Tuning a nanobody against a thermonuclease family protein

The starting design is a nanobody (VHH) that lies across a largely helical face of a thermonuclease family protein from Roseobacteraceae.

Target sequence, possibly one domain of the protein: MVDGDTLWLGRIKVRLNGIDAPERGQPRFAAATRALRDVTRGQVVTRRLNGEKSYDRYIGSCFVGSVDVAAFVIASGNALDCARYSGGRYRSLETQEARRYITQAPYC

Starting nanobody: QVQLVESGGGLVQPGRSLRLSCAASGYTFRINLMAWYRQAPGKQRELVASILSDGTINYADSVKGRFTISRDNGKNTVYLQMNSLKPEDTAVYYCNVDVLAYWGQGTQVTVSS

The two are predicted to dock like this:
């Protein structure tokens, strides 16, 4: 597990599209990382990569069963929707605490 | 197949209480998050309250102190106790577990004098 919006799946690193999780050194970084770990721990994780790559990461979505893991991290209060890349699809899942305490990245 | 069945809605006067229940069945993974959302006509669905398996609870500011979320893990059931209801609480209330893409029909709550 890398952080709240990036994870290892076998030999590849996947950046979850459309989610803005706290960076290392920011408030809630550990909580967001833990939320992603908790939803994936002990589960089969499937991926839907969109063919894009950012540095050493593939871009896409990951699922445990029918659960979008990015949606889970946002709904748990540990990340924000990144509307530029999501089209706003996670906006309604944000908690008000997350909106209050997480500073959204400028590229969202 | 996963089924989410909300119940407990109704028409009540302002200041009254309702208790919503939602049972999740057919879901084979552990449930890490249970939540209530609501959607009023012409508005976006919004989070009302959520409860994580570690006990962390989140409330919308508009319902803090009036609504209480709880869960019964043995029954895969989430509850929402809604006290001091206001006309602004009028909406269809939906439950969800682990942010499944599937949504049930919801239960209508109407607060009107």

Numbering runs sequentially along each chain, with no antibody scheme applied. All structures and binding changes here come from a prediction model's assessment of each interface, and none is measured.

In CDR1, Phe29 meets target Gly65, Asn32 meets target Phe72, and Leu33 covers target Phe72 and Ala75. In CDR3, Asp98 rests on target Val67, and Val99 on target Ala71 and Leu93. CDR2 and the framework reach target Ser76, Leu93, Thr95 and Gln96, and nanobody Asp61 forms a salt bridge with target Arg100. Each candidate is built on the best design so far and compared with it. Mutations are always in the nanobody.

1. Asp98 to Lys reverses the charge of the residue resting on target Val67. The candidate ranks far worse and is dropped. The model cannot place it confidently on the target, perhaps because a long, charged side chain is awkward beside the nonpolar Val67 and Phe72.

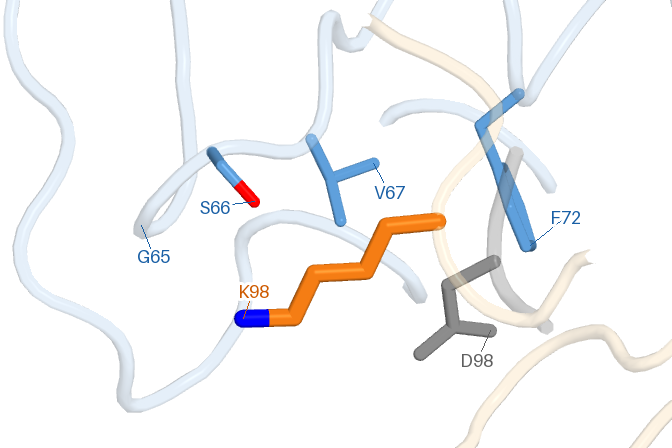
Asp98 to Lys near target Val67 and Phe72, with the old side chain gray, the new one orange and target residues blue. Throughout, dashed lines are the polar contacts of just the one model drawn; some don't hold up in repeat predictions, and the text doesn't count them.

2. Tyr27 to Val shrinks a CDR1 residue that only grazes target Val67. This is predicted to impair binding, so Tyr stays. Val27 makes no consistent contact, and nanobody Phe29 leaves target Gly65. The aromatic ring may help shape the loop more than it touches the target.

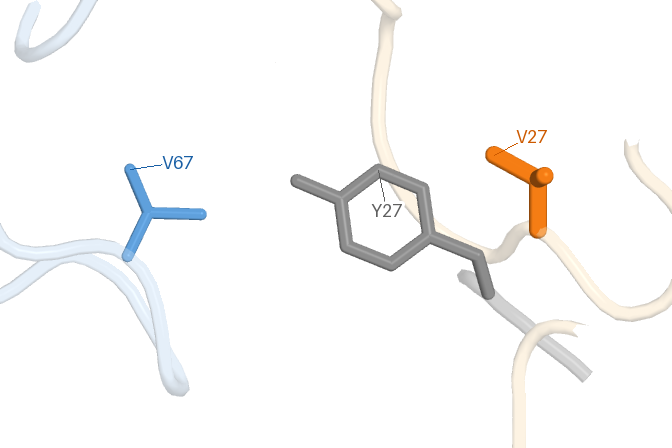
Tyr27 to Val, shown with target Val67.

3. Ser50 to Ala comes with Asp98 to Val. The CDR2 serine brushes target Ala75, and the aspartate lies against target Val67. The pair ranks far worse and is discarded. No reliable binding arrangement emerges. Both mutations remove polar groups, but their effects cannot be separated.

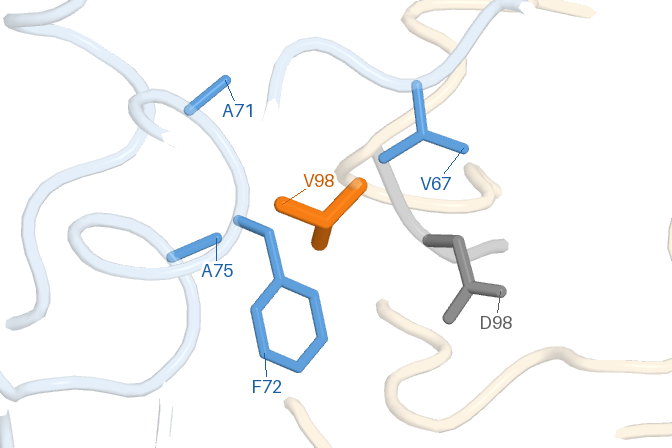
Asp98 to Val overlaid on the earlier design's pose, with target Val67, Ala71, Phe72 and Ala75.

4. Arg30 to Asn and Leu52 to Arg change a residue lightly touching target Asp38 and Arg41, and another seated on target Ser76. Predicted binding is greatly impaired, and neither is kept. The model finds no convincing placement. Losing the reach of Arg30 could be responsible, as could putting a bulky charge where leucine fitted.

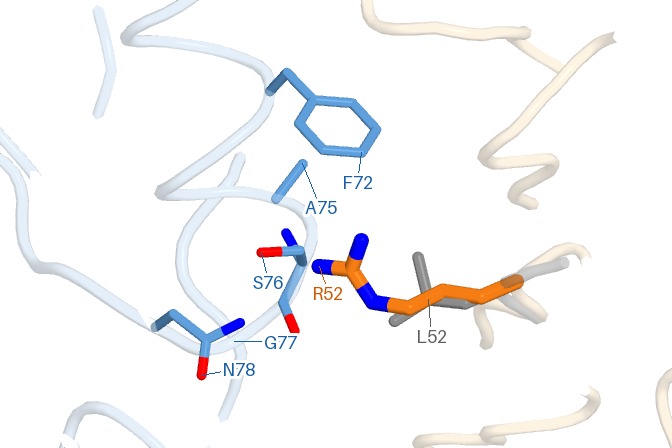
Leu52 to Arg overlaid on the earlier design's pose, near target Ala75, Ser76 and Asn78.

5. Asp98 to Asn swaps the carboxylate against target Val67 for an amide. It ranks better and becomes the best design so far. Asn98 keeps that contact, while nanobody Phe29 picks up target Val64. Since the shape hardly changes, the likely benefit is removing a charge from nonpolar surroundings while keeping the ability to hydrogen bond.

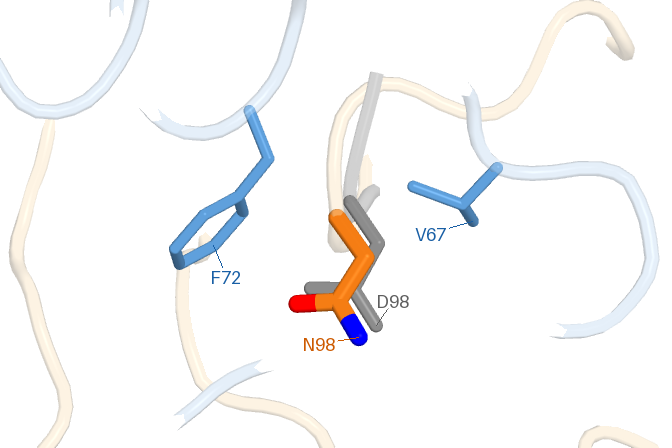
Asp98 to Asn beside target Val67 and Phe72.

6. Val99 to Ala and Leu100 to Phe alter neighbors in CDR3. The valine contacts target Ala71 and Leu93, and the leucine skims target Ser66 and Val67. Together they are predicted to improve binding, and both carry forward. Ala99 retains the valine's partners and Phe100 settles on Ser66. Nanobody Asn98 gains target Phe72, Phe29 gains target Val67 but loses Gly65, and Arg30 loses a hydrogen bond to the backbone of target Arg41. A smaller residue at 99 may let the loop sit closer, though either mutation could supply the gain.

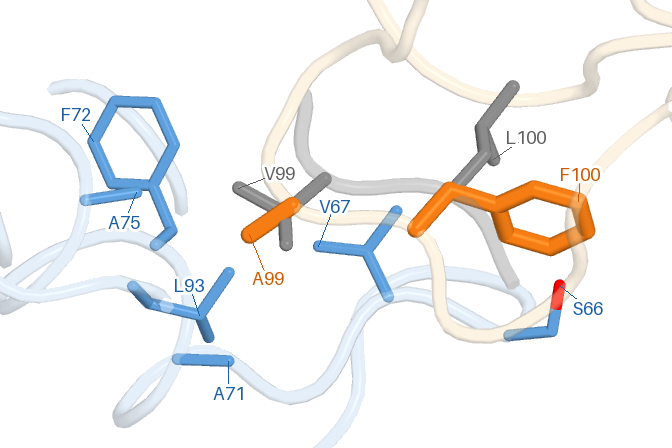
Val99 to Ala and Leu100 to Phe, with target Ser66, Val67, Ala71 and Leu93.

7. Phe29 to Tyr and Phe100 to Met replace rings that rest on target Val67 and Ser66, respectively. The ranking is about the same, so both phenylalanines stay. Tyr29 holds on to Val67, Met100 touches Ser66 and Val67 only faintly, and nanobody Arg30 regains its bond to the backbone of target Arg41. Either these positions are tolerant or small effects cancel.

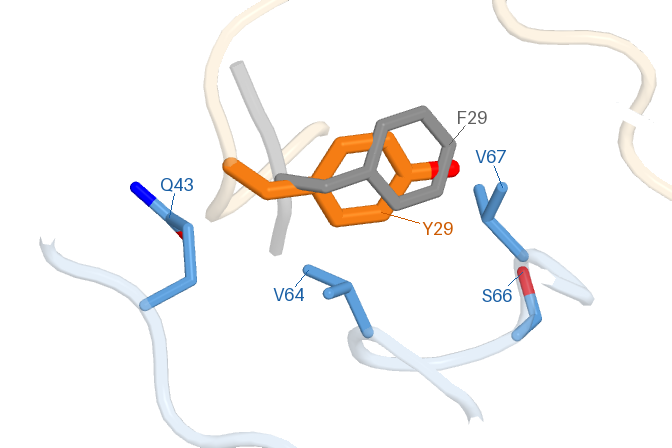
Phe29 to Tyr near target Gln43, Val64, Ser66 and Val67.

8. Thr28 to Leu enlarges a residue in marginal contact with target Gln43. Predicted binding is essentially unchanged, and the mutation is not adopted. Leu28 finds no lasting partner. Nanobody Ala101 gains a backbone hydrogen bond with target Ser66 and Phe29 returns to target Gly65, but Phe29 and Asn98 both leave target Val67. This looks like an even trade.

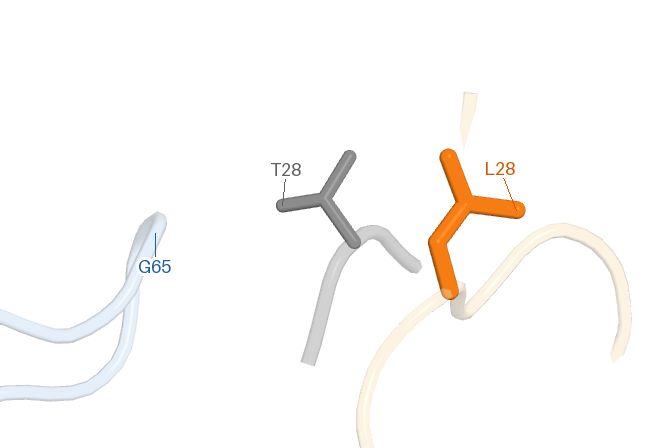
Thr28 to Leu, shown with target Gly65.

9. Asn32 to Leu is paired with Phe100 to Asp. The asparagine sits on target Phe72 and the phenylalanine on target Ser66. This candidate ranks better and takes over as the best design so far. Leu32 spans target Asp38, Val39 and Phe72, while Asp100 hydrogen bonds to Ser66 and lies against both it and Val67. Nanobody Ala101 adds a backbone bond with Ser66, Phe29 moves from target Val67 to Gln43, and Asn98 leaves Val67. Leucine plausibly suits the greasy Val39 and Phe72 patch, and aspartate the polar serine, but their shares of the gain are unknown.

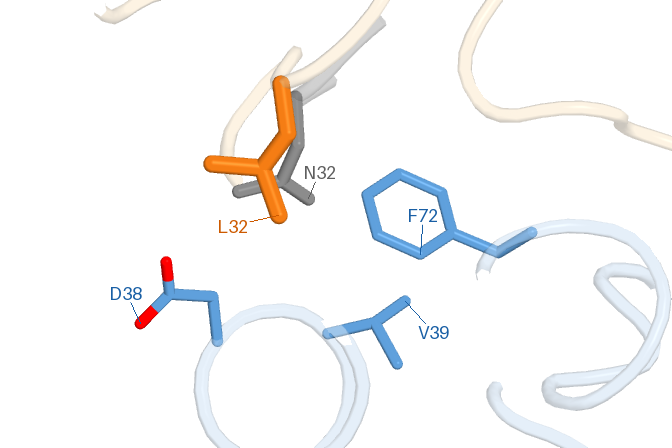
Asn32 to Leu among target Asp38, Val39 and Phe72.

10. Asn98 to Ile and Ala101 to Tyr change the residue on target Phe72 and the one whose backbone bonds to target Ser66. The result ranks far worse and is set aside. Ile98 contacts Val67 instead, and Tyr101 leans on Ser66 without the backbone bond. Nanobody Asp100 loses its hydrogen bond too, while Leu32 leaves target Asp38 and Phe29 leaves target Gln43, although Leu33 gains target Ser76. The added bulk seems to unseat CDR3 and disturb CDR1.

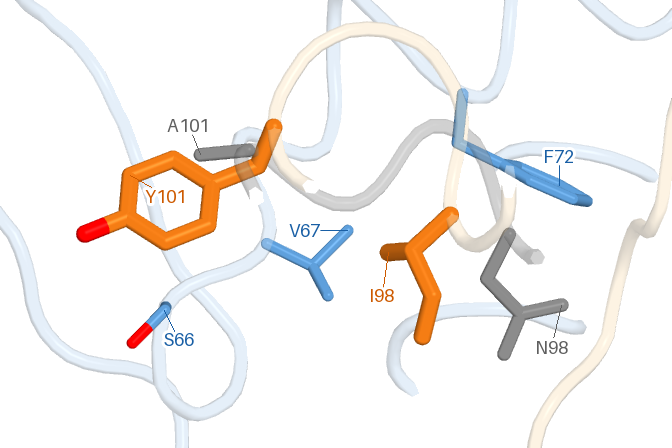
Asn98 to Ile and Ala101 to Tyr, with target Ser66, Val67 and Phe72.

11. Leu32 to Tyr and Ala101 to Pro replace the residue spanning target Asp38, Val39 and Phe72, and the backbone partner of target Ser66. They are predicted to impair binding and go no further. Tyr32 bonds to the Asp38 backbone and keeps Phe72 but misses Val39. Pro101 touches Ser66 without a hydrogen bond, and nanobody Asp100 no longer nestles against that serine. Proline lacks a backbone NH, which may explain the missing bond, though the tyrosine could also carry a cost.

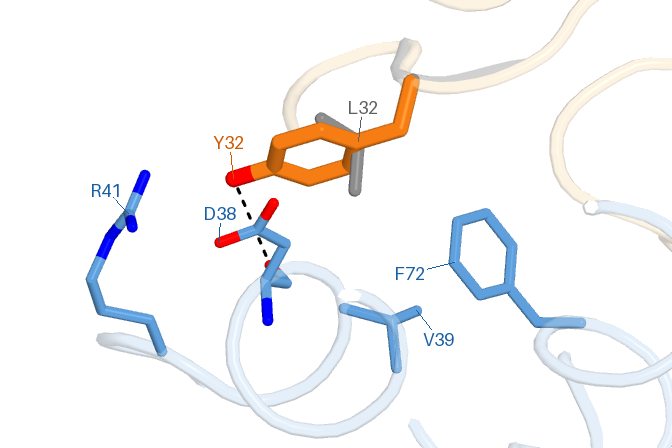
Leu32 to Tyr near target Asp38, Val39, Arg41 and Phe72.

12. Ser50 to Ile and Asn98 to Val put branched hydrophobic side chains in place of a slight contact with target Ala75 and a firmer one with target Phe72. The candidate ranks much worse and is dropped. Its position on the target is uncertain. As in candidate 3, positions 50 and 98 change together, so either could be responsible.

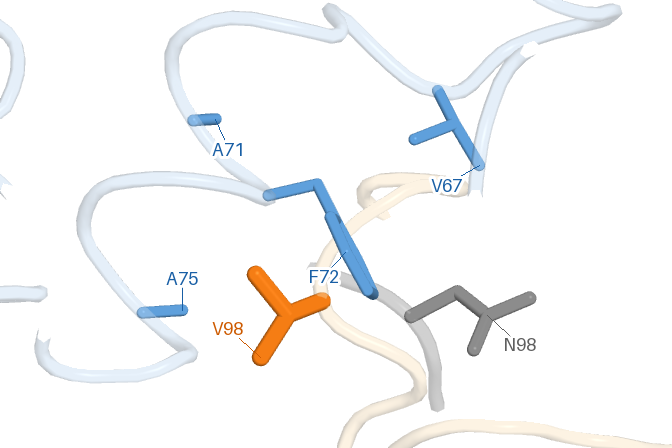
Asn98 to Val overlaid on the earlier design's pose, with target Val67, Ala71, Phe72 and Ala75.

13. Ala99 to Met and Ala101 to Tyr enlarge two alanines, one against target Ala71 and one bonded through its backbone to target Ser66. A large drop in predicted binding follows, so both alanines remain. The model settles on no trustworthy complex. Crowding around CDR3 is a reasonable guess, and Tyr101 was also present in candidate 10.

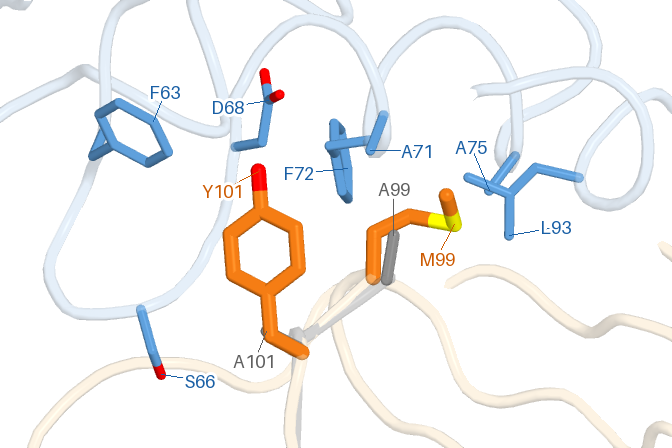
Ala99 to Met and Ala101 to Tyr overlaid on the earlier design's pose, with target Ser66, Asp68, Ala71 and Leu93.

14. Leu32 to His and Asn98 to Leu alter two residues that share target Phe72, with Leu32 also reaching target Asp38 and Val39. This combination ranks far worse and is not kept. There is no dependable pose to inspect. Histidine may be too polar for the Val39 patch, or leucine may fit poorly where the smaller amide sat.

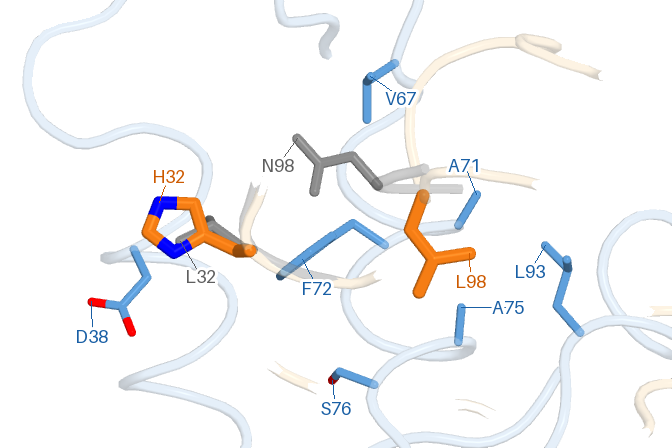
Leu32 to His and Asn98 to Leu overlaid on the earlier design's pose, with target Asp38, Val67 and Phe72.

15. Tyr59 to Arg adds a charge at a CDR2 position that just reaches target Gln96. It ranks about level, and Tyr is retained. Arg59 has no stable partner, consistent with a peripheral position. Elsewhere, nanobody Phe29 regains target Val67 and Ala101 loses its backbone bond with target Ser66.

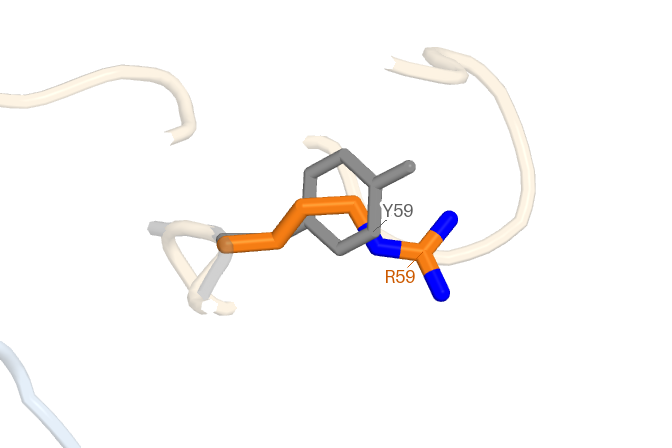
Tyr59 to Arg, with no target residue close enough to be drawn.

16. Leu33 to Gly removes the side chain covering target Phe72 and Ala75. This is predicted to impair binding severely, so Leu stays. The nanobody adopts a different pose, with Gly33 only grazing target Leu93. The leucine probably acts as a hydrophobic anchor, and glycine may also loosen the loop.

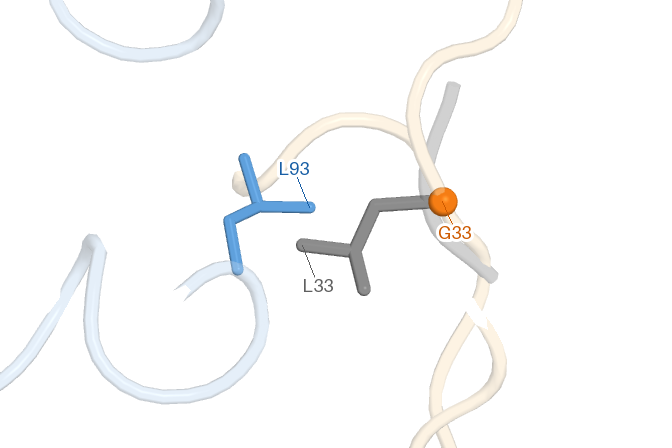
Leu33 to Gly near target Leu93, with the old binder overlaid on the new pose.

17. Leu32 to Tyr and Asn98 to Asp change the residue on target Asp38, Val39 and Phe72, along with its neighbor on that ring. The pair ranks far worse and is discarded. The model cannot dock it with confidence. Tyr32 appeared in a milder loss in candidate 11, and Asn beat Asp in candidate 5, so the restored charge probably contributes.

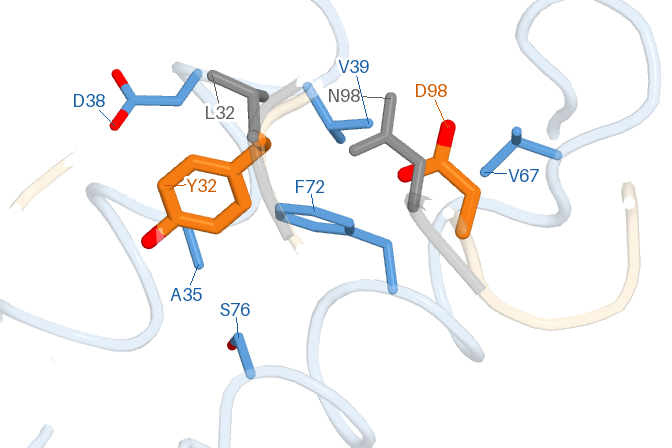
Leu32 to Tyr and Asn98 to Asp overlaid on the earlier design's pose, with target Asp38, Val39, Val67 and Phe72.

18. Ala99 to Val restores the original residue at the position facing target Ala71. It ranks worse, and Ala is kept. Val99 touches target Ala71, Phe72 and Leu93, and nanobody Leu33 gains target Ser76, but Asp100 loses its close fit against target Ser66. This single mutation shows that alanine is preferred in this background, perhaps because valine's extra bulk displaces the next residue.

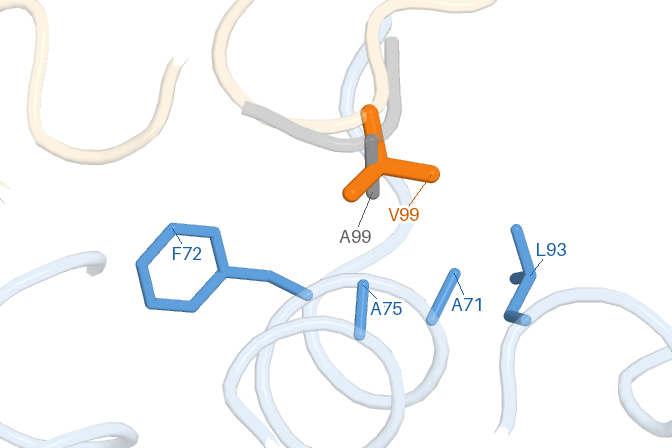
Ala99 to Val among target Ala71, Phe72, Ala75 and Leu93.

The best design overall is candidate 9. It differs from the start by Asn32 to Leu, Asp98 to Asn, Val99 to Ala and Leu100 to Asp, ranks far better, and has a confidently predicted interface.

Final nanobody: QVQLVESGGGLVQPGRSLRLSCAASGYTFRILLMAWYRQAPGKQRELVASILSDGTINYADSVKGRFTISRDNGKNTVYLQMNSLKPEDTAVYYCNVNADAYWGQGTQVTVSS

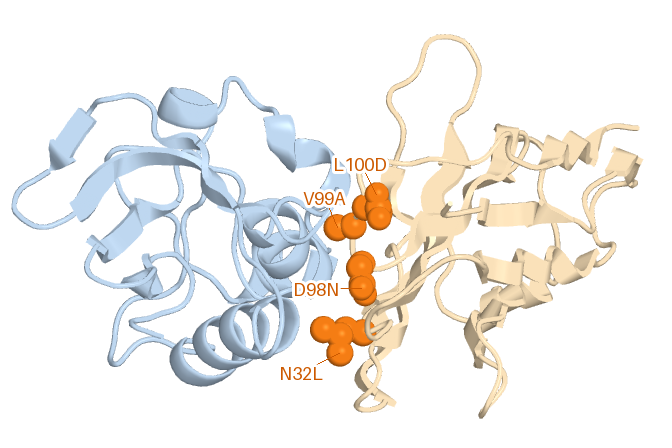
The final complex, with the target pale blue, the nanobody pale orange and side chains that differ from the start as orange spheres.

For this target, the predictions favor hydrophobic CDR1 side chains around target Phe72. Nanobody Leu33 covers it and Ala75, while Leu32 extends to Val39 and Asp38. Nearby, nanobody Arg30 bonds to the backbone of target Asp38 and Arg41, and Tyr27 is preferred over Val despite little direct contact.

In CDR3 they favor compact residues: neutral, polar Asn98 against target Phe72, small Ala99 against target Ala71, and Asp100 and Ala101 hydrogen bonding to target Ser66. The support for Leu32 and Asp100 comes from a joint change.

The rest of the modelled interface uses original residues. Nanobody Tyr37 meets target Leu93, Leu47 and Asn58 meet target Thr95, and Leu52 meets target Ser76. Nanobody Asp61 and Lys64 form salt bridges with target Arg100 and Glu97, respectively. Positions 28 and 59 appear tolerant.

The predictions argue against stripping the side chain from 33, placing a charge at 98, or enlarging 99. Hydrophobic residues at 98, Tyr or His at 32, Tyr or Pro at 101, and replacements at 30, 50 and 52 also fare poorly, although these appear only in pairs.